The target, a DUF1499 domain-containing protein from Thermoactinomycetaceae: MSAIQRFFSGVTETGDQQEPNLRTRYYRNQKWEAIEALKGLPGQFPSFRLIHVDESRGEVMLECRNGIGLKHDLVVTVIDITPLRTAVDIHAALRAKFVDFGWNGKIIRSIYQYLDRRLSKDLSNG

The starting design, a 90-residue helical minibinder: SEEELKELKKLKKEFEEVAKEFEEFMEKVEKSDDKEELKKEFNKIASDFAEVRSAFLSSPVSRYPPLQKAYSDAKREYYFAKILLHYKLN

The two are predicted to dock like this:
């Protein structure tokens, strides 16, 4: 059991078996297109900050400040399933010993809404 | 089928092993000042995780709840390790 894990108390992750709002989304795009879209996210929403891009792993690390000023750490993972099908998974963690009052979920929805407007949403996203 | 059950058990065990490695790595992050060693160790475990994830995503057993849970647990440990390493290095 890692003592470090207790430091991050509010965690929300997307996944294929999650409720619809937290279900992993798929796009008919190449991996690099999704990464480029994610790099542009802070330019559209000032509450986001780009922290790091790991292009080899398809990971975009962001920080987001919520409505009361607390920070969330985000790792958005872009997984190329086929040359024309890309999955985007989101991990959101509240950086505080504090209850997450739905902020992680709202942040995830904002990211997916942004991506849906910029990428070609796969019909299997439902 | 018997082949699917064998693959399910194999992948589940591999996810559990990777999760444990990330847990142990995070404790090392707290103690160590050797940033280059920490980077190398993280990259090794992350590569192991990526291999198991690739096998999982390409397999029909991926839909079974016990394997989805093992994947979710390993994924959570991976992201915590990645975030903590980032702050250790910066």

The site lies mostly on the target's strands, where nonpolar Met61, Val75 and Ile79 mix with polar Thr77 and His91 and acidic Asp54, Glu59, Asp73 and Asp89. The target's helices add Phe8 and Arg57, and its loops add Thr14, Gln17 and Arg95.

All structures and outcomes here are computed predictions, unverified by experiment. Every substitution is made in the template, meaning the best binder so far, and each mutant is compared with it.

## Mutant 1

Problem: Suppose we put asparagine in place of Glu77 and lysine in place of Ile83. What happens to binding?

Solution: It probably weakens greatly, and no reliable pose emerges. In the template's third helix, Glu77 makes no lasting contact, while Ile83 rests against the target's Phe8, Asp73 and Val75. Burying a charge there is the likely problem, though the two substitutions are not separated.

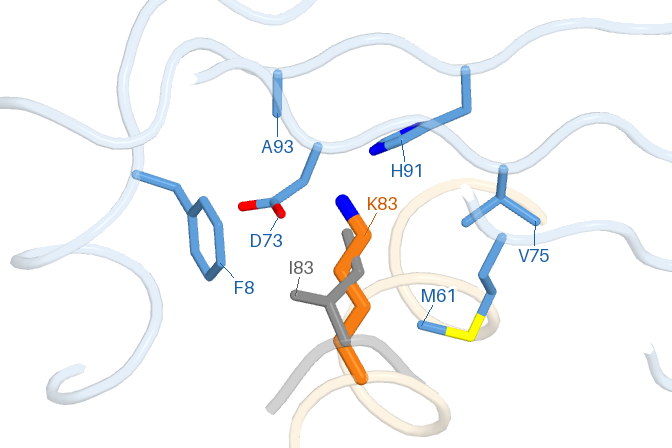
Lysine in place of Ile83, old side chain gray and new orange, with target residues including Phe8, Asp73 and Val75 in blue. Dashes in these pictures mark polar contacts in a single prediction; the text counts only contacts that most of the models share.

## Mutant 2

Problem: Up, down or flat: where does binding go with arginine in place of Glu27 and histidine in place of Glu77?

Solution: Flat, by prediction. Position 27, in the first helix, only grazes the target's N-terminal end with either residue, and position 77 stays unengaged. Binder Ile83 loses touch with target Phe8 at no evident cost.

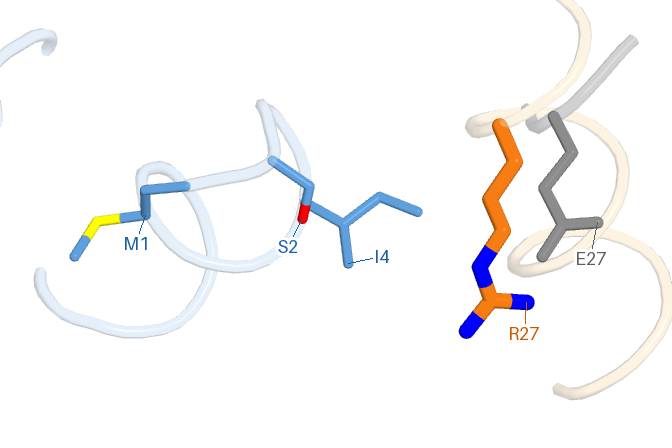
Arginine in place of Glu27, with target Met1, Ser2 and Ile4.

## Mutant 3

Problem: Is asparagine in place of both Glu77 and Ile83 an upgrade?

Solution: No, a predicted downgrade. The binder sits differently, with Asn83 against target Ile81, away from isoleucine's former partners. A small polar amide probably suits that partly nonpolar patch poorly, although Asn77 may contribute.

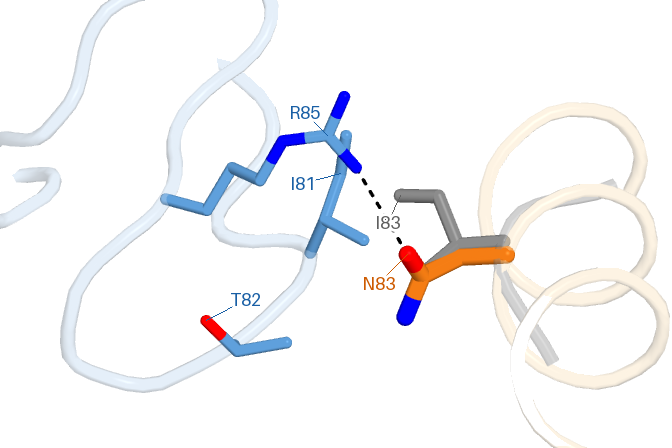
Asparagine in place of Ile83, the old binder overlaid on the new pose, with target Ile81, Thr82 and Arg85.

## Mutant 4

Problem: Would you keep or drop isoleucine in place of Lys75?

Solution: Drop it; predicted binding suffers badly, and the binder finds no convincing placement. Lys75, in the third helix, forms a salt bridge with target Asp89 and a hydrogen bond to the backbone of target Thr14. Isoleucine's side chain can supply neither.

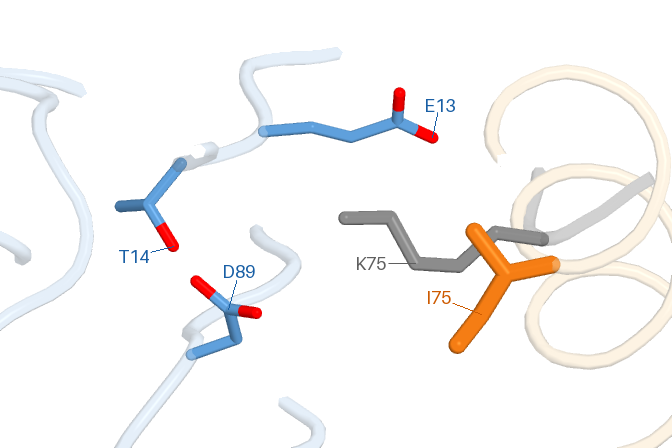
Isoleucine in place of Lys75, with target Glu13, Thr14 and Asp89.

## Mutant 5

Problem: Does aspartate in place of both Asn43 and Ser47 cost us anything?

Solution: No, it gains predicted binding. In the second helix, Asn43 hydrogen-bonds to target Arg57 and Ser47 has no regular partner; both aspartates form salt bridges with that arginine. Its positive charge also no longer sits close to binder Lys82. The pair shares the credit and enters the template.

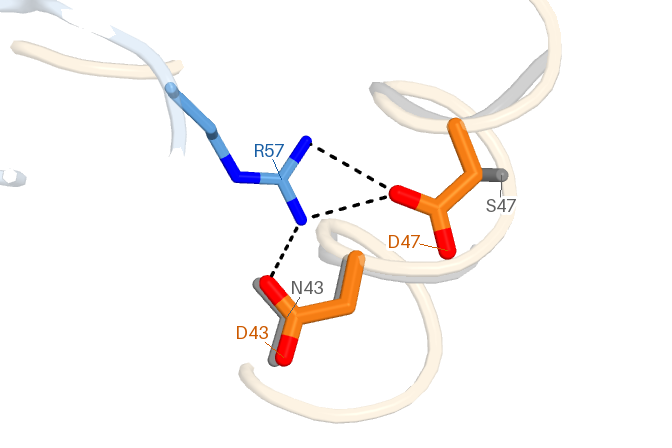
Aspartates in place of Asn43 and Ser47, with target Arg57.

## Mutant 6

Problem: Suppose we introduce glutamine in place of Glu23 and tyrosine in place of Lys75. How does binding respond?

Solution: Probably with little change. Position 23 gives up only a faint contact with target Met1. Tyr75 loses lysine's bonds but lies against target Thr77 and His91, hydrogen-bonding to the threonine, while several other contacts rearrange. The new interactions plausibly compensate for the old.

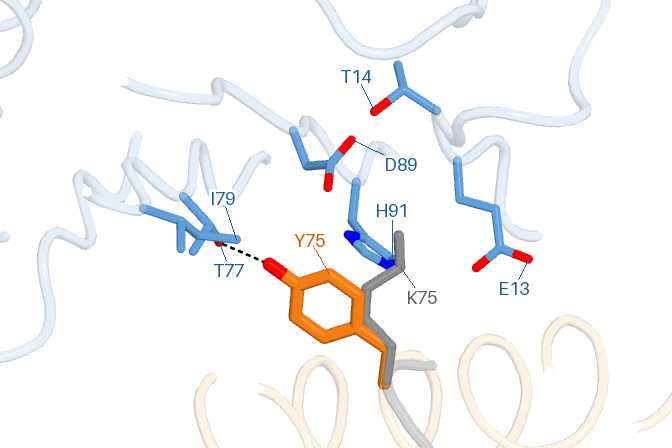
Tyrosine in place of Lys75, with target Thr14, Thr77, Asp89 and His91.

## Mutant 7

Problem: Up, down or flat: what about histidine in place of Tyr71 with methionine in place of Ile83?

Solution: Predicted binding goes down. Position 71 loses a marginal contact with target Asp89. Met83 still meets target Asp73 but trades Val75 for His91. A longer, flexible chain may fit less snugly, but either substitution could be responsible.

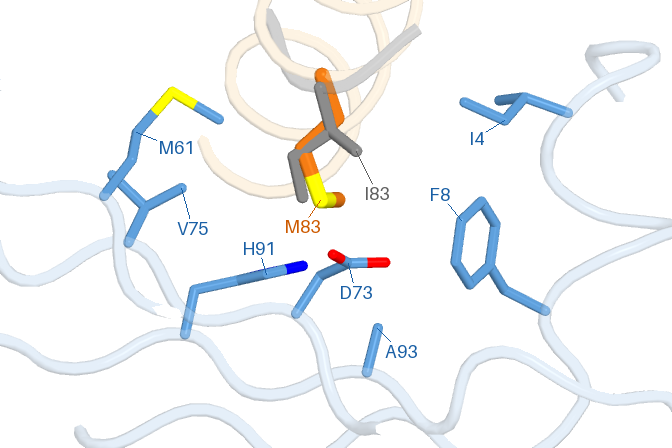
Methionine in place of Ile83, with target Phe8, Asp73, Val75 and His91.

## Mutant 8

Problem: Is proline in place of Asp43, with arginine in place of Gln68, an upgrade?

Solution: No, a large predicted downgrade. Position 68 still leans on target Gln17, so suspicion falls on Pro43, which forfeits a salt bridge to target Arg57 and may distort the second helix.

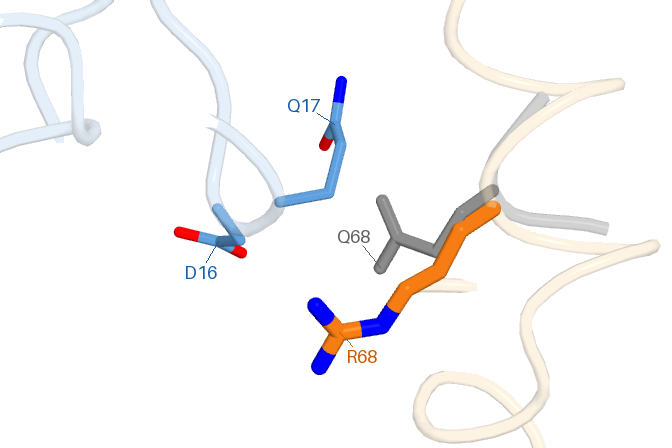
Arginine in place of Gln68, with target Asp16 and Gln17.

## Mutant 9

Problem: Would you keep or drop asparagine in place of Phe80?

Solution: Keep it; predicted binding improves. Phe80, in the third helix, contacts target Phe8 and Val11. Asn80 retains the Phe8 contact and hydrogen-bonds to target His91, suggesting that a polar partner is worth more here than aromatic bulk. It joins the template.

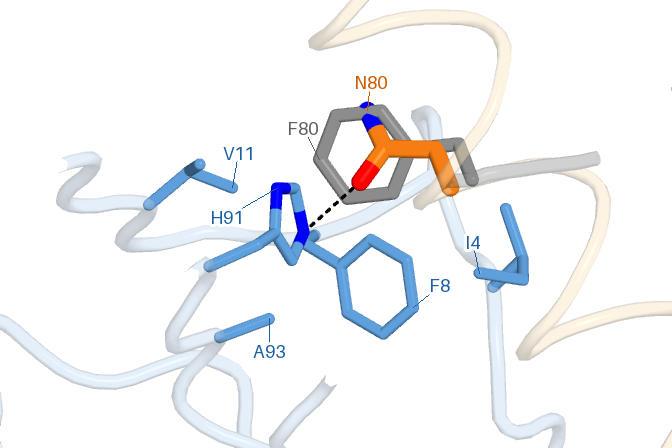
Asparagine in place of Phe80, with target Phe8, Val11 and His91.

## Mutant 10

Problem: Does asparagine in place of Leu57 cost us anything?

Solution: Yes, binding is expected to weaken. Leu57, in the second helix, makes a hydrophobic contact with target Ile79 that polar asparagine does not sustain. Binder Lys82 also loses contact with target Val75.

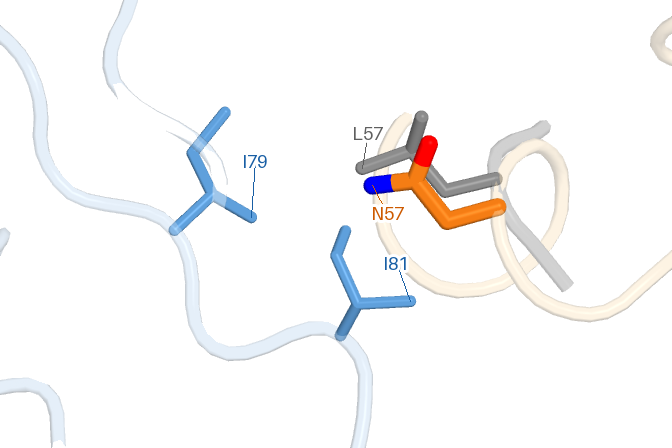
Asparagine in place of Leu57, with target Ile79 and Ile81.

## Mutant 11

Problem: Suppose we put lysine in place of Asp43 and valine in place of Tyr87. What follows?

Solution: Binding probably weakens. Lys43 faces target Arg57 with a like charge instead of a salt bridge. Val87, in the third helix, still touches target Arg95 but lacks tyrosine's hydrogen bonds to it and to target Asp73. Other contacts lapse too, and both substitutions could hurt.

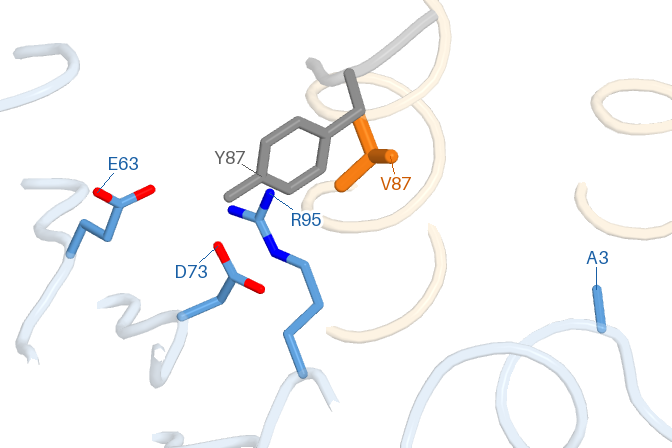
Valine in place of Tyr87, with target Glu63, Asp73 and Arg95.

## Mutant 12

Problem: Up, down or flat: where does binding go with isoleucine in place of Ala50 and alanine in place of Val61?

Solution: Sharply up, by prediction. Ala50 has no settled contact, whereas the larger Ile50 reaches from the second helix to lie against target Arg57. Binder position 61, in a loop, is unengaged either way. The new packing is the likelier cause, though it is not tested alone. Both substitutions enter the template.

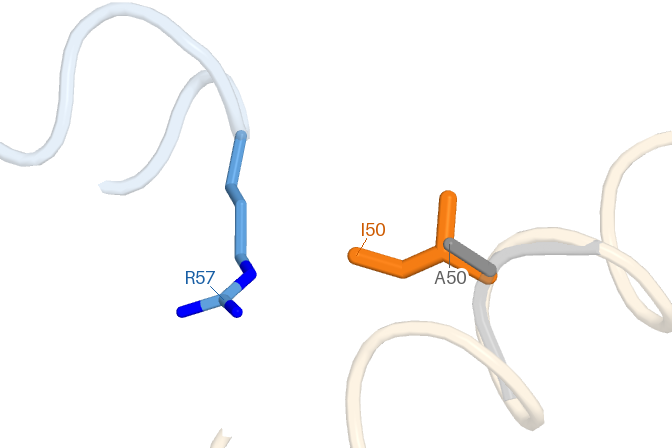
Isoleucine in place of Ala50, with target Arg57.

## Mutant 13

Problem: Is lysine in place of Glu23, with valine in place of Ile83, an upgrade?

Solution: No, more of a predicted sidegrade. Position 23 stays out of the interface. Val83 keeps target Phe8 and Asp73 as neighbors and exchanges Val75 for Met61. Branched and nonpolar like isoleucine, it seems to fill the same role.

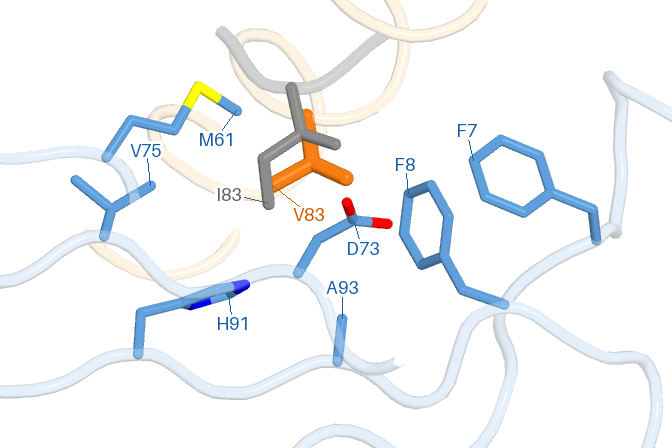
Valine in place of Ile83, with target Phe8, Met61, Asp73 and Val75.

## Mutant 14

Problem: Would you keep or drop aspartate in place of both Ala46 and Ser72?

Solution: Drop it; predicted binding suffers greatly. Position 46 goes from brushing target Arg57 to forming a salt bridge with it, but binder Asp43 loses its own bridge, and binder Arg53 leaves target Ile79. Asp72, like the serine, only skims target Glu13, yet may now repel it. The blame cannot be divided.

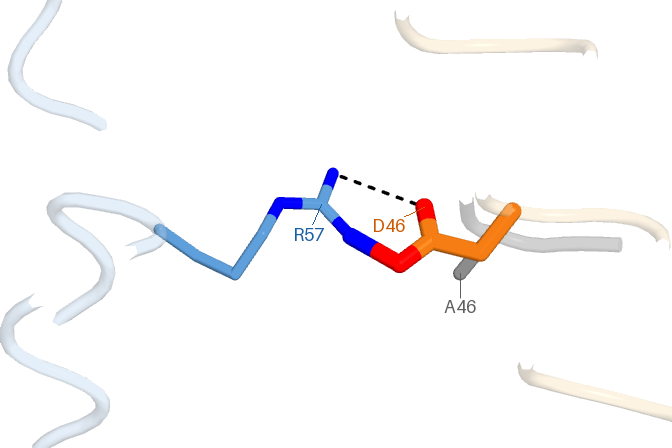
Aspartate in place of Ala46, with target Arg57.

## Mutant 15

Problem: Does glutamine in place of Glu77 cost us anything?

Solution: No cost; predicted binding holds. Neither residue engages the target consistently, so this charge appears dispensable. The template stays as it is.

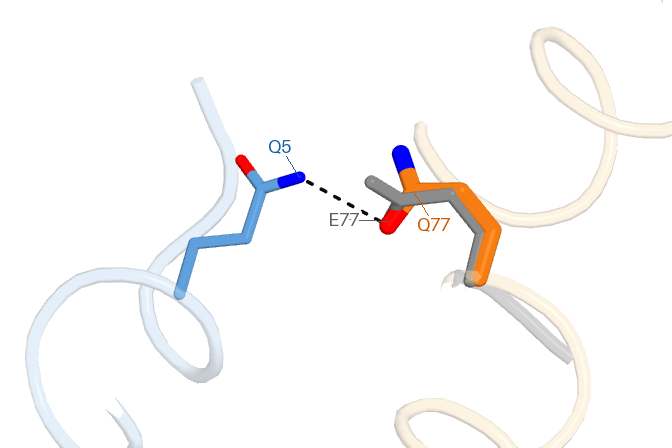
Glutamine in place of Glu77, with target Gln5.

## Mutant 16

Problem: Suppose we introduce leucine in place of Glu23 and arginine in place of Lys75. What happens to binding?

Solution: Probably very little. Position 23 remains without a partner. Arg75, also long and positive, reproduces lysine's salt bridge to target Asp89 and its hydrogen bond to the backbone of target Thr14.

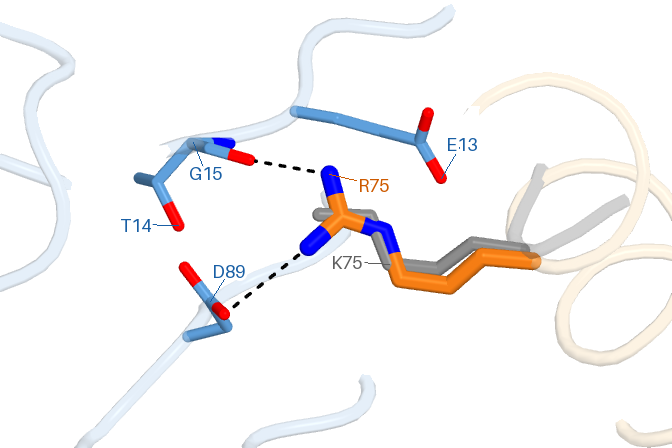
Arginine in place of Lys75, with target Glu13, Thr14 and Asp89.

## Mutant 17

Problem: Up, down or flat: what about methionine in place of Leu57 with histidine in place of Arg76?

Solution: Computed binding is flat. Met57 preserves the hydrophobic contact with target Ile79. His76, like arginine, sits against target Val11 and Glu13, and its added hydrogen bond to the glutamate brings no evident net gain.

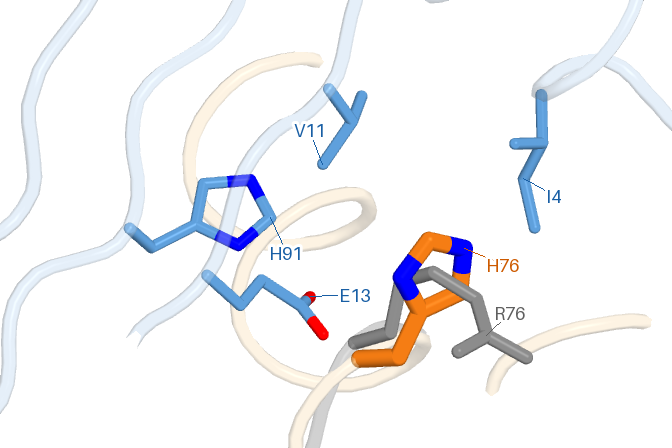
Histidine in place of Arg76, with target Val11, Glu13 and His91.

## Mutant 18

Problem: Is valine in place of Gln68 an upgrade?

Solution: No, a predicted sidegrade. Gln68, in the third helix, rests on target Gln17, which the shorter valine scarcely reaches. That contact apparently contributes little.

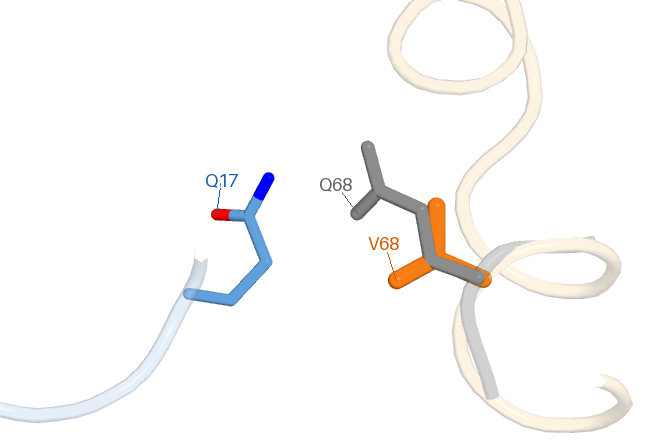
Valine in place of Gln68, with target Gln17.

## Mutant 19

Problem: Would you keep or drop tyrosine in place of His86?

Solution: Either way; predicted binding hardly shifts. Both rings reach from the third helix to cover target Ile51 and Met61, so either seems adequate. The template retains histidine.

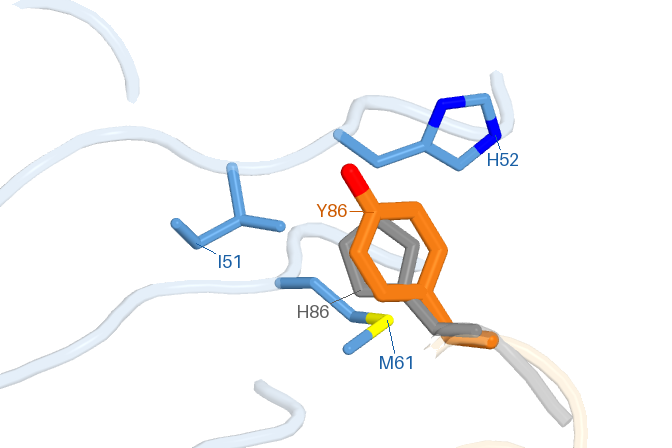
Tyrosine in place of His86, with target Ile51, His52 and Met61.

## What the target wants

The best design overall is mutant 12: SEEELKELKKLKKEFEEVAKEFEEFMEKVEKSDDKEELKKEFDKIADDFIEVRSAFLSSPASRYPPLQKAYSDAKREYYNAKILLHYKLN

It carries Asp43, Asp47, Ile50, Ala61 and Asn80, and is predicted to bind far better than the starting design.

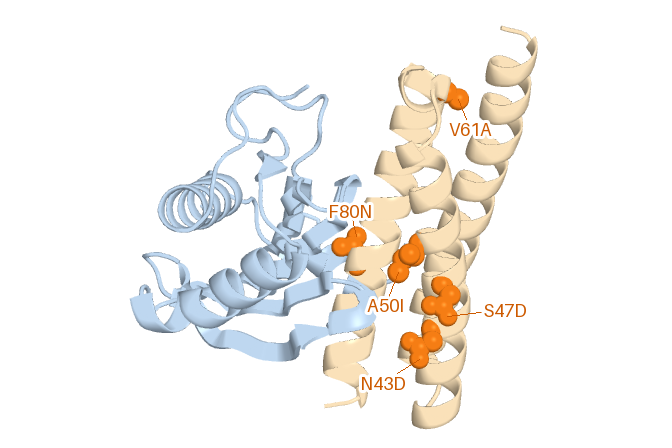
The final complex, target pale blue and binder pale orange, with side chains that differ from the start as orange spheres.

On the binder's second helix, the predictions favor surrounding target Arg57 with aspartates at 43 and 47 and a nonpolar isoleucine at 50. Binder position 57 does best with a hydrophobic side chain, leucine or methionine, against target Ile79.

On the third helix, they favor a long hydrogen-bonding residue at 75 (lysine, arginine or tyrosine), asparagine at 80 for target His91, and compact, branched isoleucine or valine at 83. Either tested ring serves at 86, and tyrosine at 87 bonds to target Asp73 and Arg95. Binder Tyr78 and Lys82 engage target Glu59, and binder Tyr79 covers target Val75, Thr77 and His91, though no mutant tests their importance. Binder positions 23, 27, 68 and 77 appear more forgiving.

The predictions disfavor isoleucine at binder position 75 and asparagine at 57. With less certainty, because the substitutions come in pairs, they also argue against lysine, asparagine or methionine at 83, proline or lysine at 43, valine at 87, and further acids at 46 and 72.